A binder for this site on the bacterial chemotaxis protein CheW has to satisfy several kinds of chemistry at once. Hydrophobic side chains lie beside charged ones and beside backbone groups available for hydrogen bonding, so the binder must cover the nonpolar surface while giving the polar groups suitable partners.

The target sequence is: MQYLTFHLAGEEYAIGILQVKEIIEYDALTKVPMTPPWIRGVLNLRGSVVPVIDLAVKFGQPESPVGKRTCIVIVGVDLGGERTVMGVVADAVSQVMELPPEEITAPPAFGTKIRTDFLKGMGKAGKKFVLILDTDRVLSADELQVVASLQETTEPNRRPGADVSTQNREQGR

The starting design, a 77-residue minibinder, is: DEELRELILDLFIEGFKKKTNDPREIKKSDIYQRMVEGPEDDRVFAFFRFKYLGKEQRAIITYDRESGNYKLYLLPD

Here is the predicted structure of the unmutated complex.
Amino acid sequence: MQYLTFHLAGEEYAIGILQVKEIIEYDALTKVPMTPPWIRGVLNLRGSVVPVIDLAVKFGQPESPVGKRTCIVIVGVDLGGERTVMGVVADAVSQVMELPPEEITAPPAFGTKIRTDFLKGMGKAGKKFVLILDTDRVLSADELQVVASLQETTEPNRRPGADVSTQNREQGR
Amino acid sequence: DEELRELILDLFIEGFKKKTNDPREIKKSDIYQRMVEGPEDDRVFAFFRFKYLGKEQRAIITYDRESGNYKLYLLPD
């Protein structure tokens, strides 16, 4: 199975390549107040609002600085049979690699820096390991609702006619 | 770099013909291309979205500036 690998905060992660919808250069994101700190912001992708998450922050580390190679990997995720998309910040994309099942091990027993509930396993890349992400489990159902709510901000909350009809009757036109 | 972008686009078109064994040419105007730098200055990743046989498909090229070599990865679905 083929994987796209990327660097983030000194670790190398892998995502199944079929989950990758797009790879784009990092550009300024729109900050959304009152979102969790691991939501780095939102971007506009051809008229759609795409939330961008920072896995380093979600794993309890500070945000990596934006550099020349910083990019956003747009991934497809499935929540209970519904498709959505999100962006993942990467310090750099690294390679495309094949990982046969015999080169994939279970994630380690719980460690302080690696949240194993987000991982499918660990793969070998020469003498190094890559952390294989489970993109469907990186966000909980509640967290995915926060993501989905950001895409609904374009609908009006109230009808304009209530205010206009009051003023029109006062004017007596 | 516009020259590098056009070179990699040409590599995609020729590489796709080889992989699919299909002489039908994809028009450049039907291909969406983004490029990002790899962790070293000699590697470039190009992402493609394009329509083929009525379906939207994706592909990745990894390109090595030093050797001029590339690899094409087709992403069906």
């Amino acid at each position: 199975m083929q994987y796209l690998t990327f660097h983030l905060a000194g670790e190398e992660y892998a995502i199944g390549i079929l989950q990758v919808k797009e790879i784009i250069e990092y550009d300024a994101l729109t900050k959304v107040p009152m979102t969790p700190p691991w939501i780095r912001g939102v971007l506009n992708l051809r008229g759609s609002v795409v939330p961008v998450i920072d896995l380093a922050v979600k794993f309890g580390q500070p945000e990596s600085p934006v550099g020349k190679r910083t990019c956003i990997v747009i991934v497809g995720v499935d929540l209970g049979g519904e498709r959505t998309v999100m962006g993942v910040v990467a310090d750099a994309v690294s390679q495309v690699m094949e990982l046969p099942p015999e080169e994939i091990t279970a994630p380690p027993a719980f460690g302080t820096k690696i949240r194993t509930d987000f991982l499918k396993g660990m793969g070998k890349a020469g003498k190094k390991f890559v952390l294989i992400l489970d993109t469907d489990r990186v966000l909980s159902a509640d967290e995915l609702q926060v993501v989905a709510s950001l895409q609904e901000t374009t609908e009006p909350n109230r009808r304009p006619g209530a205010d206009v009809s009051t003023q029109n009757r006062e004017q007596g036109r | 770099d516009e020259e590098l972008r056009e070179l990699i686009l040409d590599l995609f078109i020729e590489g796709f013909k080889k992989k699919t064994n299909d002489p039908r040419e994809i028009k450049k105007s039907d291909i969406y291309q983004r490029m990002v730098e790899g962790p070293e200055d000699d590697r470039v990743f190009a992402f493609f979205r394009f329509k083929y046989l009525g379906k939207e498909q994706r592909a990745i090229i990894t390109y090595d500036r030093e050797s001029g070599n590339y690899k094409l990865y087709l992403l069906p679905d």

All structures and shifts in binding described here come from computation, and none from measurement.

The binder presents four strands and their loops. Its Arg34 and Arg49 form salt bridges with the target's Glu22, and its Asp41 forms another with the target's Arg69. Binder Val36, Phe45, Phe47, Ile60 and Tyr73 supply packing along the strands, while Leu75 and Pro76 meet the target's helical Ile17 and Leu18. Each candidate is built on the template, meaning the best design so far, and compared with it.

For Q33M, the predicted binding outlook is positive. Binder position 33 lies in the first strand, and neither glutamine nor methionine makes steady contact with the target there. The contacts therefore do not explain the gain, although an indirect effect on the binder's own fold is possible. Met33 enters the template.

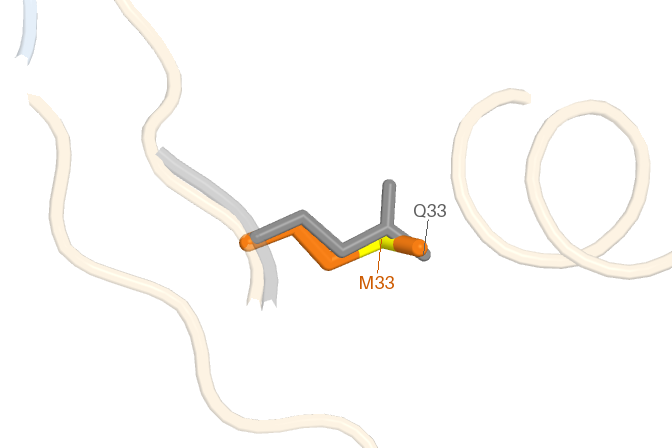
Q33M is shown with the old binder laid onto the new pose and no target residue near enough to draw; close-ups show old side chains in gray, new ones in orange and target residues in blue. These views use one predicted model apiece and draw its polar contacts as dashes; some don't hold up in repeat predictions, and the text doesn't count them.

Predicted binding by the V36L+I60F candidate trails the template by a wide margin. In the template, Val36 in the first strand rests against the target's Ile23 and Glu25, and Ile60 in the third against its Ile17. The candidate cannot be placed reliably on the target. Both changes add bulk and remove a β-branched residue well suited to a strand, so crowding or a disturbed sheet is plausible, but either change could be responsible.

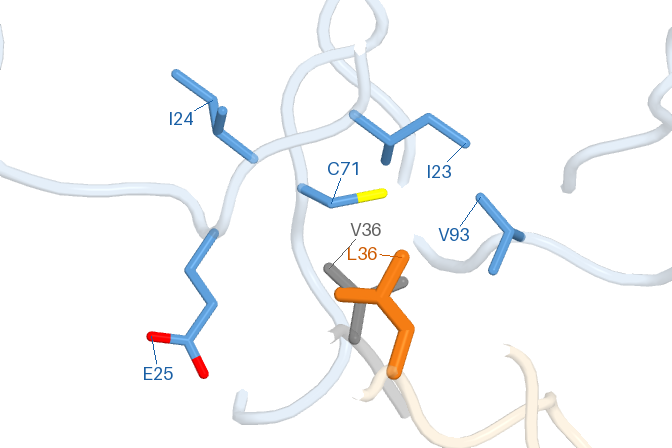
V36L is shown with the target's Ile23, Ile24, Glu25, Cys71 and Val93.

Modelled binding strength for Y32S seems lower than for the template. The binder's Tyr32, in the first strand, hydrogen-bonds to the target's Glu22, whereas the much shorter serine makes no steady contact. Binder Arg34 now lies against Glu22 but also near the target's like-charged Arg46, and binder Arg49 loses its hydrogen bond to the Lys21 backbone. Removing the ring seems to unsettle this charged cluster, and Tyr32 stays.

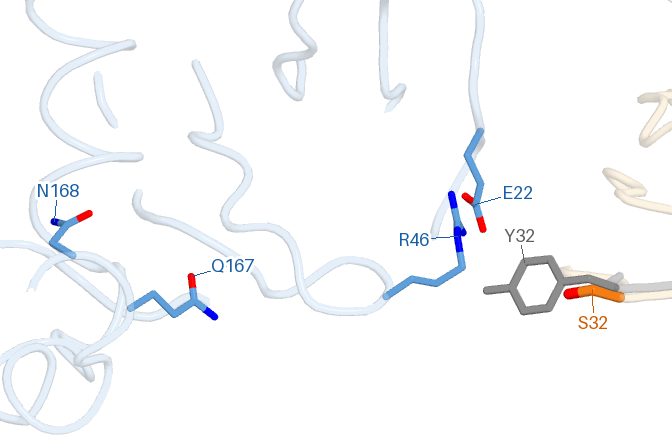
Y32S is shown with the target's Glu22, Arg46, Gln167 and Asn168.

Set against the template, R58K+T62S is predicted to bind far worse. The binder's Arg58, in the third strand, lies along the target's Lys21 and hydrogen-bonds to the backbone of Val20. Lysine keeps the unfavorable proximity of two positive charges while losing both compensating contacts. On the same strand, Thr62 only grazes the target's Val96, and serine makes no steady contact. Hydrogen bonds from binder Arg43 and Arg49 to the target backbone also disappear. Arginine's reach and extra donors may matter, though the two changes cannot be separated.

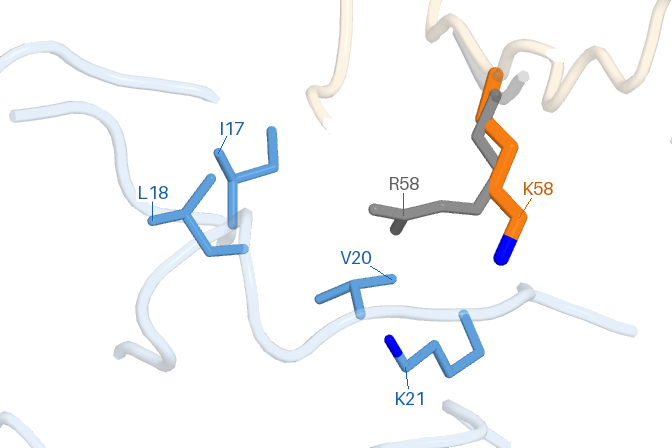
R58K is shown with the target's Ile17, Leu18, Val20 and Lys21.

Introducing I31S+Y73F decreases the predicted affinity. Neither residue at binder position 31, in the first strand, touches the target steadily, and Phe73 in the fourth strand meets the target's Gln2 and Val96 just as tyrosine does. Elsewhere, binder Val36 gains contact with Cys71, while Arg49 loses its bond to the Lys21 backbone. Contacts at the changed positions offer no explanation, so the effect may be indirect.

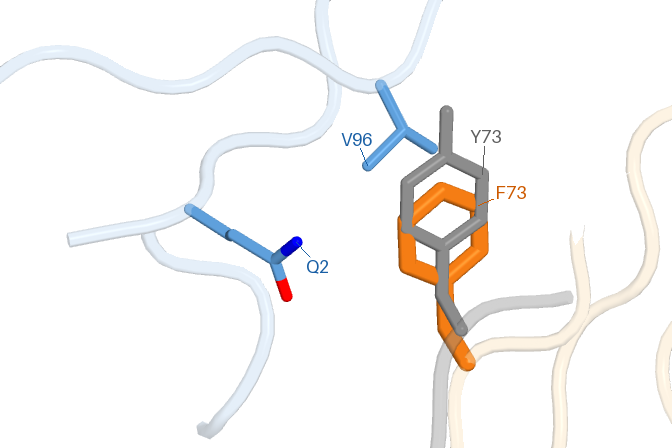
Y73F is shown with the target's Gln2 and Val96.

The computed outlook for G38A+E56T is strongly negative, and no dependable bound arrangement emerges. The template's Gly38 sits in a loop and hydrogen-bonds through its backbone to the target's Arg69, while Glu56 in the third strand has no steady partner on the target. Glycine permits backbone angles that alanine disfavors, which could matter in this loop, but a contribution from Thr56 cannot be excluded.

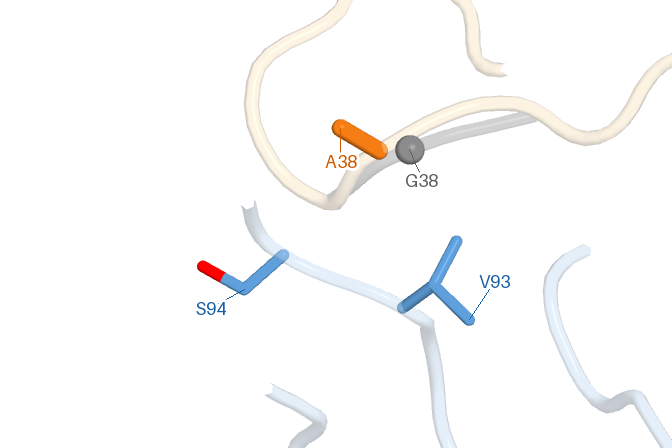
G38A is shown with the target's Val93 and Ser94.

Predicted binding by Y32F resembles that of the template. Without the hydroxyl, binder position 32 loses its hydrogen bond to the target's Glu22 and has no steady contact left. That bond thus appears dispensable, and the setback with serine more likely reflects loss of the ring's bulk or its support for the strand. The template is unchanged.

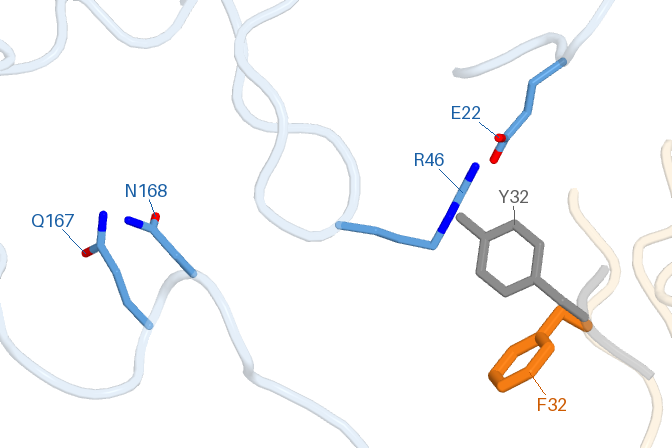
Y32F is shown with the target's Glu22, Arg46, Gln167 and Asn168.

Modelled binding strength for Y32H+F45I seems much higher than for the template. His32 keeps a ring but gives up the bond to the target's Glu22. In the binder's second strand, Phe45 spreads over the target's Val93, Ser94 and Gln95, whereas Ile45 touches only Val93. Meanwhile, binder Phe47 gains contact with Ile23, and Thr62 settles against Val96. The smaller, branched side chain may let neighboring residues seat more closely, although neither change can be credited alone. Both enter the template.

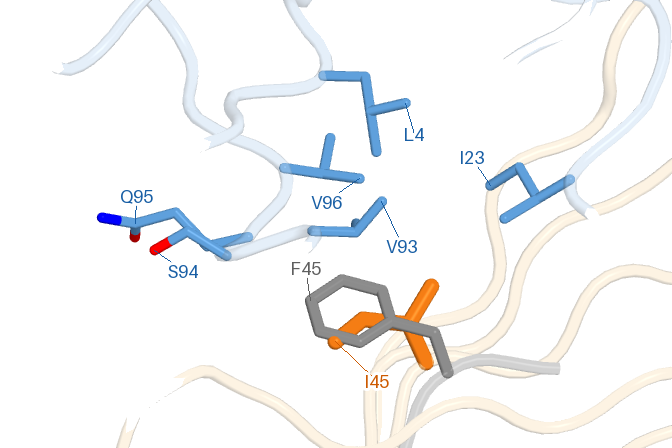
F45I is shown with the target's Leu4, Ile23, Val93, Ser94, Gln95 and Val96.

Compared with this template, G38A+R58I is predicted to bind far worse, and its placement is uncertain. Alanine again replaces the loop glycine whose backbone engages the target's Arg69. Isoleucine at binder position 58 removes the charge repulsion with Lys21, but its side chain cannot replace arginine's hydrogen bond to the Val20 backbone. Both positions have featured in earlier losses, yet neither is isolated here.

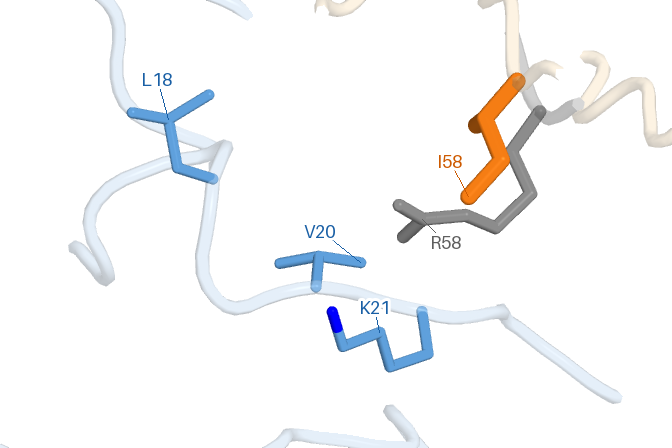
R58I is shown with the target's Leu18, Val20 and Lys21.

Introducing R49D+P76V sharply decreases the predicted affinity and leaves no trustworthy model of the complex. The binder's Arg49, in the second strand, pairs with the target's Glu22, hydrogen-bonds to the Lys21 backbone and lies against Arg46 despite their shared charge. Aspartate might suit Arg46, but would be expected to repel Glu22 and cannot donate the backbone bond. Valine also replaces the rigid loop proline that touches the target's Leu18. Charge reversal is an appealing explanation, though unproven.

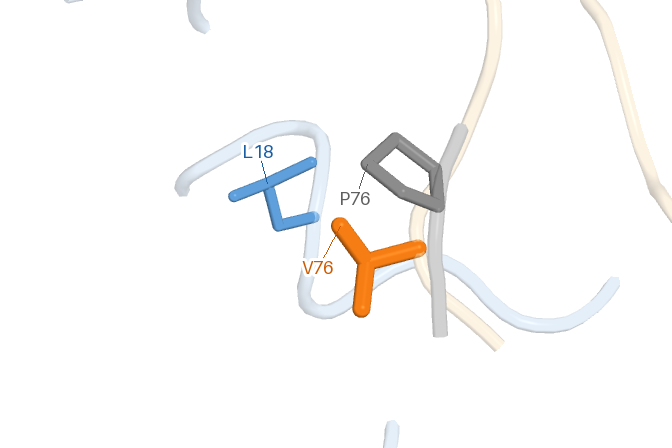
P76V is shown beside the target's Leu18, with the candidate laid onto the earlier design's pose.

For M35F+Y73F, the predicted outlook is strongly negative, with no well-defined binding position. The binder's Met35, in the first strand, just brushes the target's Glu25, while Tyr73 now contacts Gln2, Ile17 and Val96. A rigid ring at position 35 could disturb the binder, or the hydroxyl at 73 could matter in a way the contacts do not reveal. Phe73 has accompanied a loss before, but there too with another change.

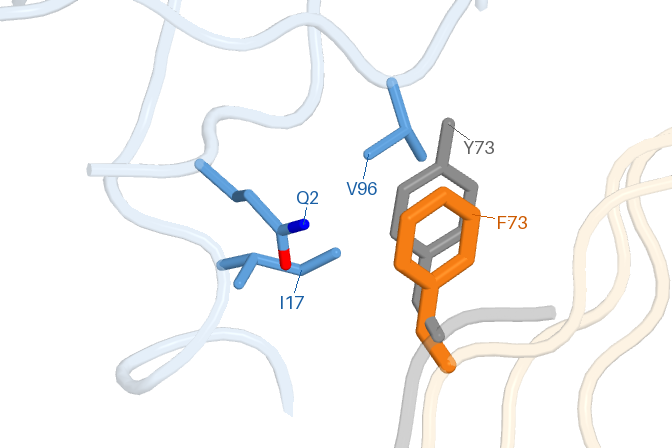
Y73F is shown with the target's Gln2, Ile17 and Val96.

Computed binding by Y73H falls far behind the template. Histidine keeps the contact with the target's Val96 but loses Gln2 and Ile17. The binder shifts, and its Ile60 takes over from Thr62 against Val96. This single change suggests that a smaller, more polar ring covers the largely hydrophobic patch less well than tyrosine.

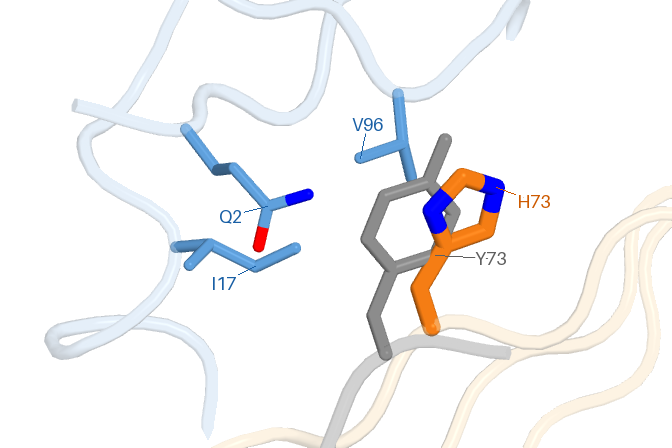
Y73H is shown with the target's Gln2, Ile17 and Val96.

Modelled binding strength for I45R+F47W seems much lower than for the template, and the candidate finds no convincing pose. Both changes affect the binder's second strand, where Ile45 meets the target's Val93 and Phe47 spans Lys21, Glu22 and Ile23. Arginine brings charge to a nonpolar contact, and tryptophan needs more room than phenylalanine. Either could disrupt the fit.

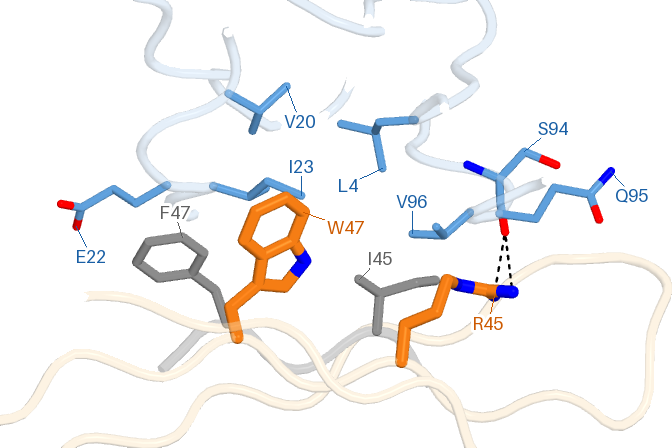
I45R+F47W is shown with the target's Leu4, Val20, Glu22, Ile23, Ser94, Gln95 and Val96.

When I45V is weighed against the template, its predicted binding is far worse. Valine still touches the target's Val93, but binder Val36 trades Ile23 for Val93, and Ile60 gains contact with Val96. Losing just one carbon thus rearranges the surrounding packing. Hydrophobicity and branching are apparently insufficient here, and isoleucine may fill the space more exactly.

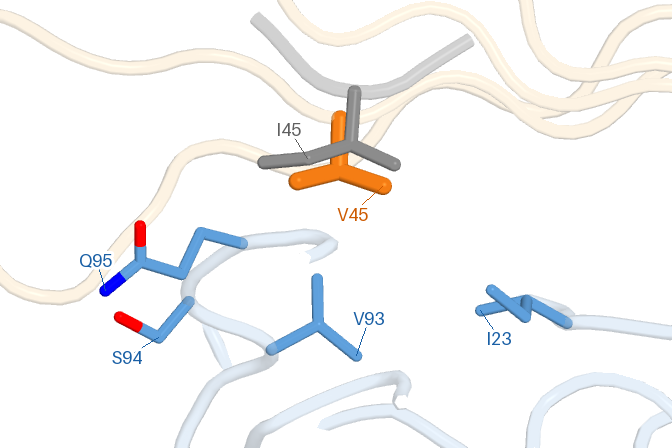
I45V is shown with the target's Ile23, Val93, Ser94 and Gln95.

Introducing D41A+Y73W greatly decreases the predicted affinity. The binder's loop residue Asp41 forms a salt bridge with the target's Arg69, which alanine can only graze. Trp73 retains Gln2 and Val96 but loses Ile17, and the binder moves on the target. The lost charge pair and an awkward fit of the larger ring are both plausible causes.

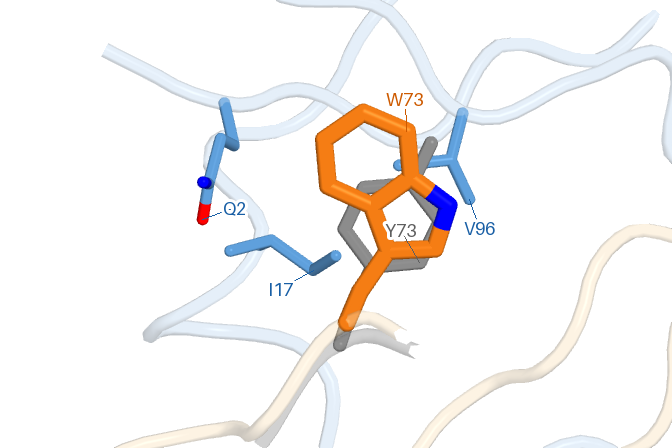
Y73W is shown with the target's Gln2, Ile17 and Val96.

The predicted binding outlook for P39A+L75F is positive. The binder's loop residue Pro39 lies against the target's His7, Ala92 and Ser94. Alanine keeps only Ser94 of these, but forms backbone hydrogen bonds with Arg69 and Val93, perhaps helped by the amide hydrogen and flexibility that proline lacks. In another loop, Phe75 extends leucine's contact with Ile17 to include Val20. Binder Arg34 and Val36 gain packing on Glu22 and Glu25 respectively, Ile60 moves from Ile17 to Val96, Thr62 leaves Val96, and Tyr73 leaves Gln2. Either change may contribute, and both are kept.

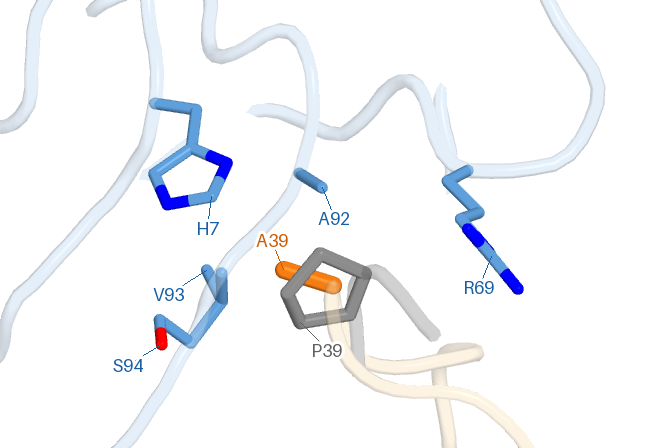
P39A is shown with the target's His7, Arg69, Ala92, Val93 and Ser94.

The best design overall carries Y32H+Q33M+P39A+F45I+L75F. Its interface is modelled with confidence, and it is predicted to bind far better than the starting design.

Its sequence is: DEELRELILDLFIEGFKKKTNDPREIKKSDIHMRMVEGAEDDRVIAFFRFKYLGKEQRAIITYDRESGNYKLYLFPD

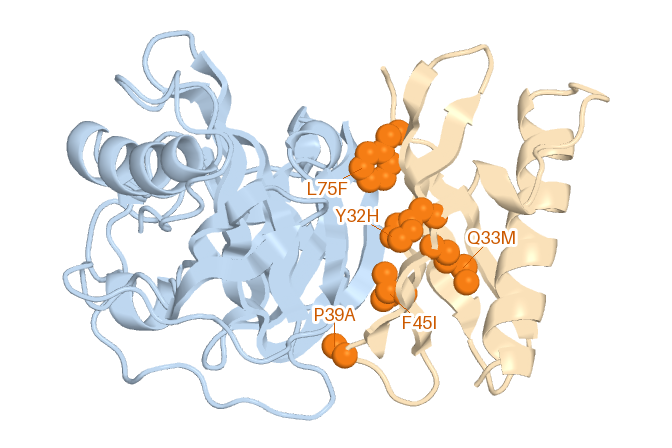
The whole final complex is shown with the target in pale blue, the binder in pale orange and the side chains that differ from the start as orange spheres.

The predictions favor closely fitted hydrophobic side chains over this target's nonpolar surface: binder Ile45 against Val93, Val36 and Phe47 against Ile23, Ile60 and Tyr73 against Val96, and Phe75 and Pro76 over Ile17, Val20 and Leu18. The clearest preferences are isoleucine over valine at 45 and tyrosine over histidine at 73. Position 32 appears to benefit from a ring without needing a hydrogen bond, and methionine is favored at 33 for reasons the contacts leave open.

For the polar groups, the favored design places binder Arg34 and Arg49 against Glu22, and Asp41 against Arg69. Its Arg49, Arg58 and the backbone of Ala39 hydrogen-bond to the target's backbone, while Gly38 and Ala39 engage Arg69. The predictions argue against removing those charged partners, replacing Gly38, adding bulk at 36, 47 or 60, or putting charge at 45, although each of these cautions rests on paired changes.